# Swapping side chains on a minibinder for an ester cyclase

The target is an ester cyclase from unclassified Acidobacteriota, or possibly one domain of it.

Target sequence: MTRAELQAVTDRLIEATNRHDPKALTALYAADATVDSPMFATLHGRAAIEDSFRNFFKIFPDVVITIEDVLIDPPGMAVTTRNTATQQGELFGLPPTQRHVEFVVTRIVTCADGLIASERRIYDFTGLLVQLGVLRARPAKPA

Starting binder, 72 residues: GKKLKYKVFKILKKLLKFIFKKFSKSGLSKSEKKKKFKKQLKFFFNIAKHLLRFGEFNPDYEIELVDPLDDN

Backbone model:
């Protein structure tokens, strides 16, 4: 794939995410694609990937992502986005908190035949859980 | 260390207890309950895994579970 083709995949991913369109997003992935993320662990295949997008948009129906950086080295790329959202849905059974969150995600993506073959999402998951009010972090008492 | 692992295990147990109570009261079908439970379990083990890493690299902080029924 060319640099221009990878940039087009990135543009379609951002646009489909901001439309909250699980089918449009899933169409960017190969039939046997893998996705690794802190929230969803390892996902294999379009059915699991589409289900994860549907769940994500149920949890965060107002999510907006904004590109901060794109680094392209065909057949791969690193895409960094800033995510803003409100937890309006259940988080895997945990009640909605209506808390606002902001977190930065880097996606390491490898493409084959014009489609995403693998994607690894990297972000501060513990920090996200603290923002969501699931966890609390506080200084340890001095000795 | 062992202190950190024990604290993370206690958090995981609380999360599982909460989800088990909620799951047993739902009106979902048997198949739907199994699928939902597997996803919840995966998510909670991911929380535990990341808490172990966080505590290892941030020994000056304590992490605790906020009660999911507390609506402050």
């Amino acid at each position: 794939m060319t640099r221009a083709e990878l940039q087009a995949v990135t543009d379609r991913l951002i646009e489909a995410t901001n439309r909250h369109d699980p089918k449009a997003l899933t169409a960017l992935y190969a039939a046997d694609a893998t996705v690794d993320s802190p929230m969803f662990a390892t996902l294999h295949g379009r059915a699991a990937i589409e289900d994860s997008f549907r769940n994500f948009f149920k949890i965060f129906p107002d999510v907006v992502i904004t590109i901060e950086d794109v680094l392209i080295d065909p057949p791969g790329m690193a895409v960094t986005t800033r995510n803003t959202a409100t937890q309006q849905g259940e988080l895997f059974g945990l009640p909605p908190t209506q808390r606002h969150v902001e977190f930065v995600v880097t996606r390491i993506v490898t493409c084959a035949d014009g489609l995403i073959a693998s994607e690894r999402r990297i972000y501060d998951f513990t920090g996200l859980l603290v923002q969501l009010g699931v966890l609390r972090a506080r200084p340890a008492k001095p000795a | 260390g062992k202190k950190l692992k024990y604290k993370v295990f206690k958090i995981l147990k609380k999360l599982l207890k909460f989800i088990f109570k909620k799951f047993s009261k739902s009106g979902l079908s048997k198949s739907e309950k199994k699928k939902k439970f597997k996803k919840q379990l995966k998510f909670f083990f991911n929380i535990a895994k990341h808490l172990l890493r966080f505590g290892e690299f941030n020994p000056d902080y304590e992490i605790e579970l906020v009660d999911p029924l507390d609506d402050n």

Every structure and outcome here is a computed prediction, and none has been measured.

1. The first variant is F18H+N46M. In the starting binder, our first incumbent, F18 rests against target L94 and P95, and N46 hydrogen-bonds to the backbone of target P38. Swap these in and the binder ends up weaker in the prediction, with no reliable placement on the target. Giving up a nonpolar contact or a hydrogen bond could each be responsible.

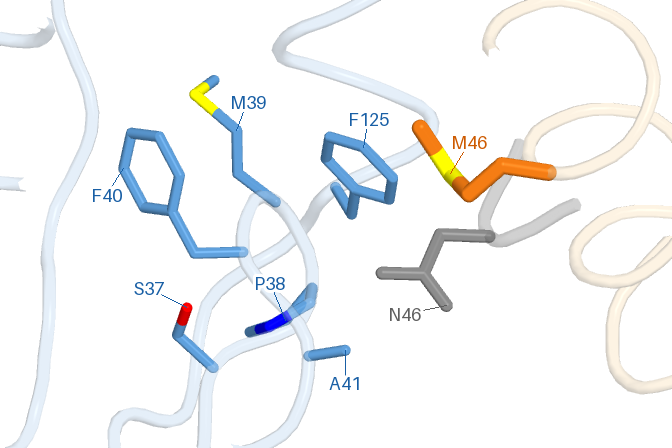
Binder N46M near target P38, M39 and F40, with the old side chain gray, the new one orange and target residues blue. Only one of the repeated predictions is pictured each time, with dashes for its possible hydrogen bonds; the discussion ignores those that don't recur across predictions.

2. Next is K39G+E62V. Binder K39, in the second helix, forms a salt bridge with target D51, while E62, in the strand, pairs backbones with target R138 and touches A140. The predicted verdict is unfavorable, and the model cannot settle on a complex. Valine can still make backbone bonds, so glycine loosening the helix is one plausible cause.

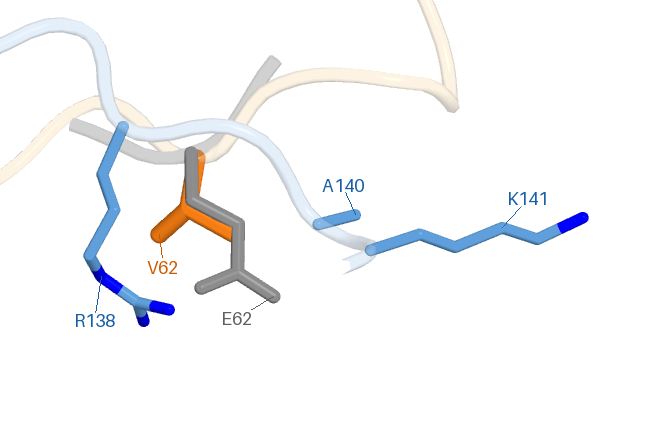
Binder E62V beside target R138, A140 and K141.

3. In I47H+P59M, the binder gives up an isoleucine nestled against target F125 and L129, and a loop proline that only grazes target A140. Once these swaps are made, the predicted interaction is badly undermined, and no dependable binding arrangement emerges. A polar histidine probably suits that greasy patch poorly, though losing proline's rigidity could also matter.

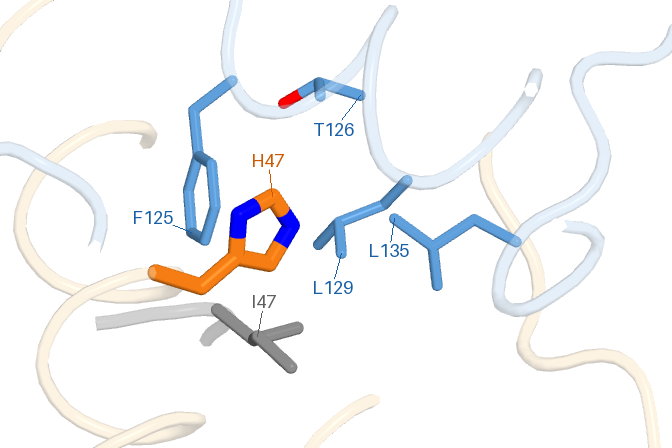
Binder I47H among target F125, T126, L129 and L135.

4. V66D+D67L changes neighbors in the loop after the strand. Binder V66 lies along target G133 to R136 and pairs backbones with V134, while D67 has no lasting contact. The swaps render the binder stickier in the model, and this variant becomes the incumbent. D66 keeps the backbone bond and sits by target L135 and R136. L67 reaches target L94, P95 and V134, as binder P68 lets go of P95. The likely benefit is a better match, with leucine on a nonpolar patch and the negative charge beside an arginine.

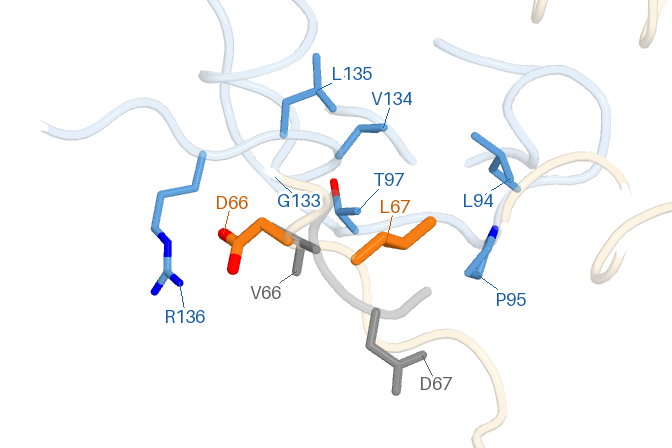
Binder V66D+D67L with target L94, P95, V134 and R136.

5. L15K+H50L alters both helices. Binder L15 leans on target L94, and H50 lies against target P38 and F125. There is reason to expect that the pair makes binding much weaker, and the model finds no convincing way to dock it. A charge beside L94 may be unwelcome, or position 50 may need a polar group.

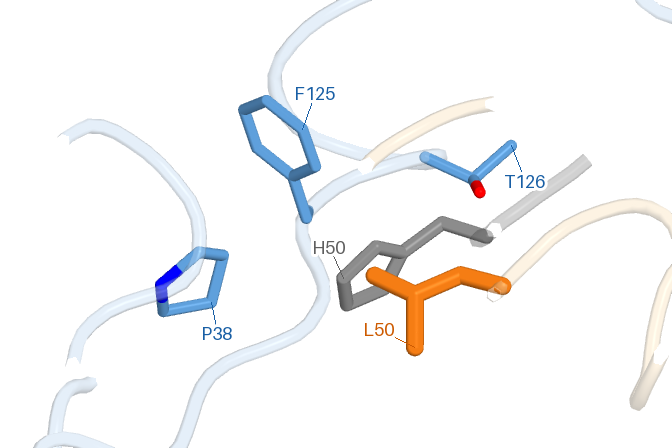
Binder H50L near target P38, F125 and T126, with the variant laid onto the earlier design's pose.

6. Now comes E64Y+L67S. Binder E64 forms salt bridges with target R136 and R138, and L67 covers target L94, P95 and V134. Swap these in and predicted binding ends up weaker. Y64 keeps the backbone bond to R136 and lies against the arginines, but cannot pair with their charges. S67 loses hold of the patch, though binder L69 moves onto L94. Either loss could explain the drop.

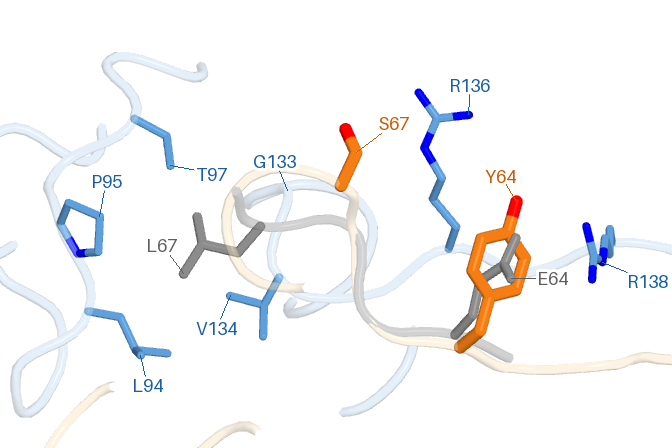
Binder E64Y+L67S with target L94, P95, V134, R136 and R138.

7. I19Y+F44M replaces binder I19, which touches target G93, and F44, which touches target L94. The computed verdict is neutral, so the incumbent stays. Y19 contacts G93 and L94 and hydrogen-bonds to the backbone of target F92, while M44 makes no persistent contact. A gain may offset a loss, or both positions may simply be tolerant.

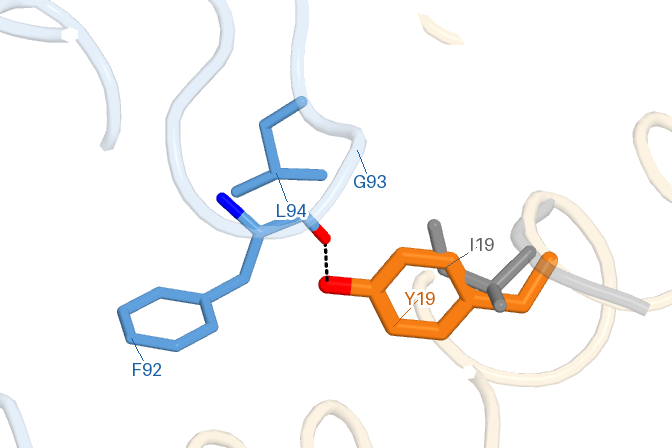
Binder I19Y beside target F92, G93 and L94.

8. In F43Y+E62M, the outgoing binder phenylalanine sits among target M39, L91, F92 and F125, and the glutamate pairs backbones with target R138. Once the swaps are made, the modelled interaction is undermined. M62 retains its predecessor's contacts, but Y43 now touches only target F40 and F92. The added hydroxyl may fit poorly in that nonpolar cluster, although its effect is not isolated.

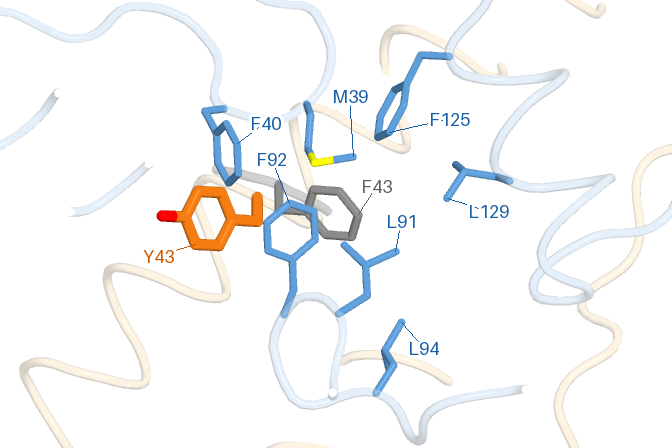
Binder F43Y among target M39, F40, L91, F92 and F125.

9. Q40N+Y61I trims two binder side chains. Q40 touches target F92 and hydrogen-bonds to its backbone, while Y61 only skims target A137 to A140. The pair renders the binder stickier in the prediction, giving a new incumbent. N40 makes the same contacts as glutamine, and I61 remains at the fringe, so the contacts do not explain the gain.

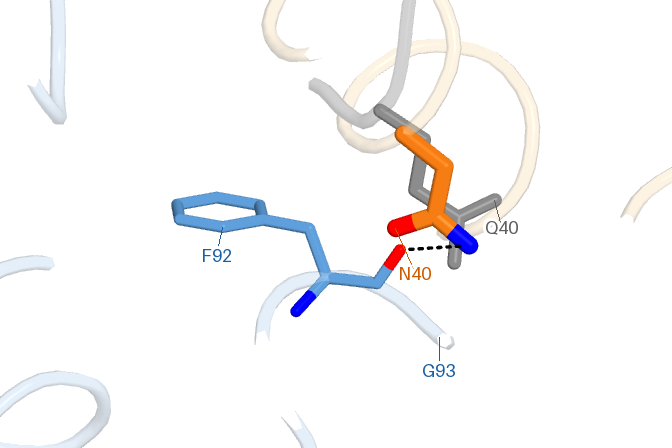
Binder Q40N beside target F92 and G93.

10. The next variant is H50N+D60K. Binder H50 meets target P38 and F125, and D60 makes a backbone hydrogen bond with target A140. Binding is expected to be neither stronger nor weaker, and the incumbent stands. N50 leaves P38 but keeps F125 and hydrogen-bonds to target T126, perhaps an even trade. K60 preserves the backbone bond, which does not depend on side-chain charge.

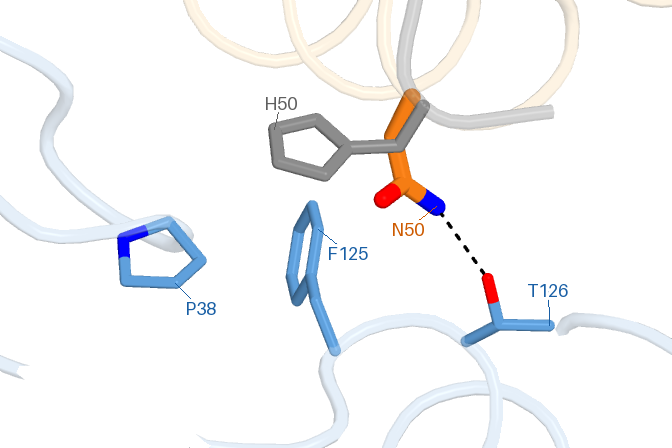
Binder H50N with target P38, F125 and T126.

11. L15S+H50V revisits the binder leucine on target L94 and the histidine on target P38 and F125. Swap these in and the predicted binder ends up far weaker, with no trustworthy docked structure. As in variant 5, position 15 turns polar while position 50 turns nonpolar. Tolerance of N50 fits a need for polarity there, but the loss of L15 could equally be the cause.

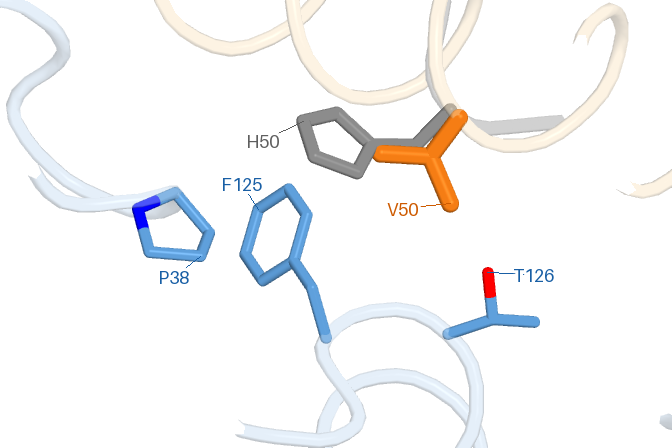
Binder H50V near target P38, F125 and T126, with the variant laid onto the earlier design's pose.

12. F43H+D60K changes the binder ring amid target M39, L91, F92 and F125, along with the aspartate bonded to target A140. The predicted verdict is neutral, and neither swap is kept. K60 again holds the backbone bond. H43 retains only F92, and binder N40 loses its hydrogen bond. However, binder F44 and I47 close in on F92, and N46 bonds to the backbone of target M39. These shifts may compensate, though similar ones did not rescue Y43.

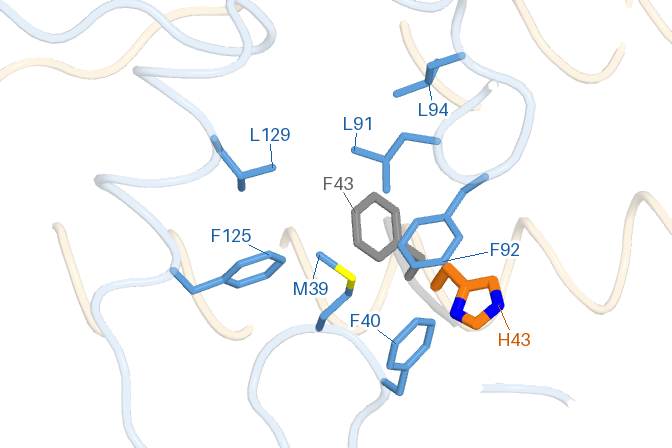
Binder F43H among target M39, L91, F92 and F125.

13. I19L+K39S replaces the binder's contact with target G93 and its salt bridge to target D51. Once both swaps are made, the predicted interaction is preserved, and the incumbent remains. L19 has no stable contact, S39 just brushes target F92, and binder L15 and F18 slip off target L94 and P95, respectively. The salt bridge therefore looks dispensable, and the first helix seems to have some play.

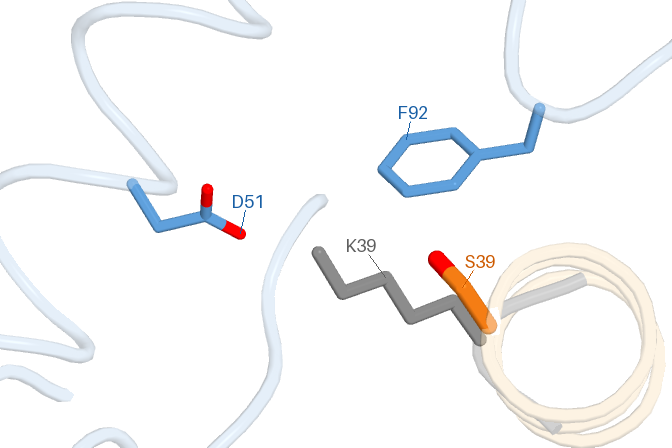
Binder K39S with target D51 and F92.

14. N40W+E64Y puts aromatic rings where binder N40 hydrogen-bonds to target F92 and E64 pairs with target R136 and R138. This renders the binder less sticky in the model. W40 touches F92 and G93 without the hydrogen bond. Y64 again gives up the salt bridges, though binder E62 picks one up with R138. Both variants containing Y64 fare worse, which suggests a preference for glutamate without proving it.

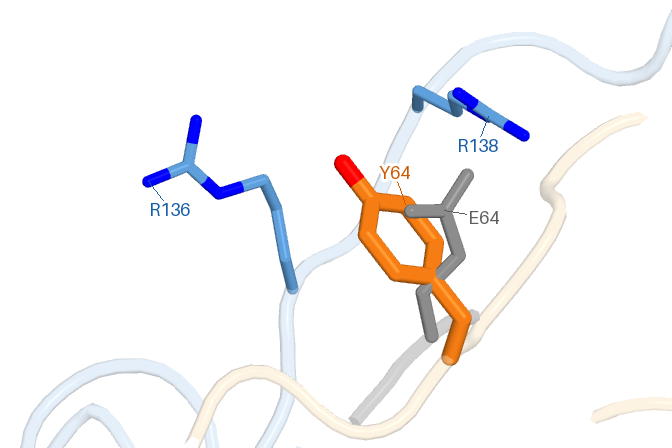
Binder E64Y beside target R136 and R138.

15. K39E+F43L reverses the binder charge facing target D51 and removes the ring among target M39, L91, F92 and F125. There is reason to expect much weaker binding. E39 finds no lasting partner, L43 reaches only target F40 and F92, and binder H50 trades target P38 for a hydrogen bond to T126. Since S39 was tolerated, repulsion from D51 or a poor leucine fit seems likelier than the missing salt bridge alone.

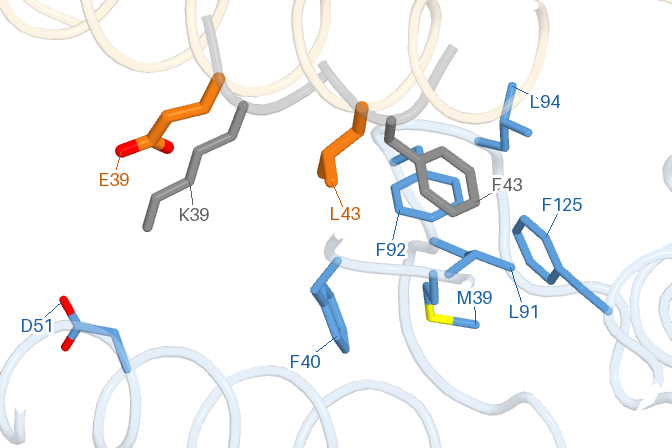
Binder K39E+F43L with target M39, F40, D51, L91, F92 and F125.

16. F43E+F54Y changes that same binder ring and the phenylalanine resting on target T126. Swap these in and the binder ends up far weaker by prediction. Y54 still touches T126, but E43 keeps only F92. Binder F44 and I47 shift toward F92, while I47 leaves target L129 and the K39 salt bridge breaks. A negative charge in nonpolar surroundings is the probable culprit.

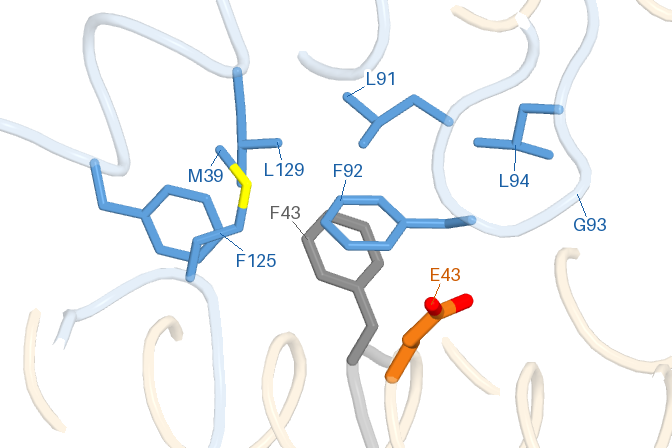
Binder F43E among target M39, L91, F92 and F125.

17. K39L+L67Q swaps the binder lysine paired with target D51 and the leucine on target L94, P95 and V134. The computed verdict is unfavorable. L39 only glances off target F92. Q67 keeps V134 and hydrogen-bonds to the backbone of target G133, but leaves L94 and P95. Binder L15, F18 and I19 also lose contacts. Together with variant 6, this suggests that position 67 prefers a nonpolar side chain.

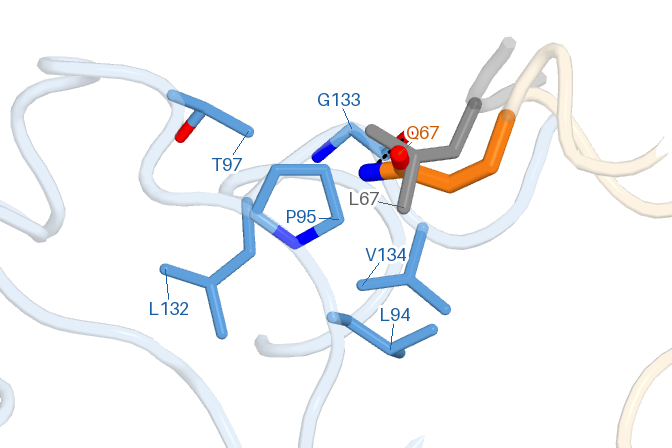
Binder L67Q near target L94, P95, G133 and V134.

The best design overall is variant 9, carrying Q40N+Y61I+V66D+D67L. It is predicted to bind far better than the start, with a confidently modelled interface in which binder D66 forms a salt bridge with target R136.

Final binder: GKKLKYKVFKILKKLLKFIFKKFSKSGLSKSEKKKKFKKNLKFFFNIAKHLLRFGEFNPDIEIELDLPLDDN

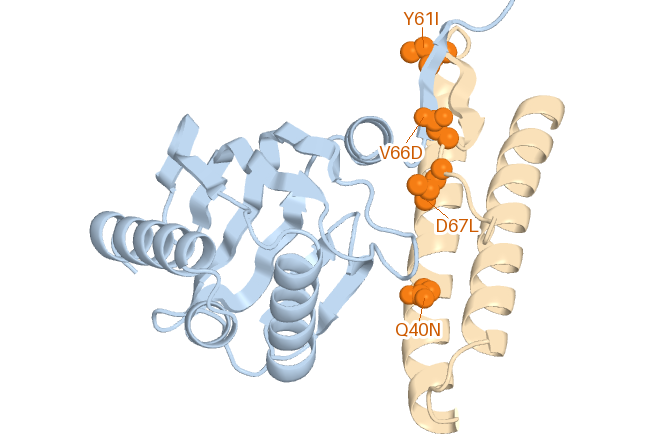
The whole final complex, with the target pale blue, the binder pale orange and side chains that differ from the start as orange spheres.

So what does this target want? Every swap came with a partner, so single-position lessons are inferences. The predictions favor nonpolar cover for target L94 and P95, supplied by binder L15, F18 and especially L67. On the second helix, they favor phenylalanine at 43, against target M39, L91, F92 and F125, and a hydrophobe such as isoleucine at 47, against F125 and L129. Histidine is the only replacement tolerated at 43. Binder positions 40 and 50 appear to suit side chains that can hydrogen-bond, such as N40 and H50 or N50.

The predictions also favor keeping the backbone pairing of binder 60, 62, 64 and 66 with target A140, R138, R136 and V134, with acidic E64 and D66 facing the arginines. Binder positions 19, 44 and 60 allow some variation, and 39 accepts serine. The changes to avoid are an acid at 39 or 43, polar residues at 47 or 67, tyrosine at 64, and a polar residue at 15 combined with a nonpolar one at 50.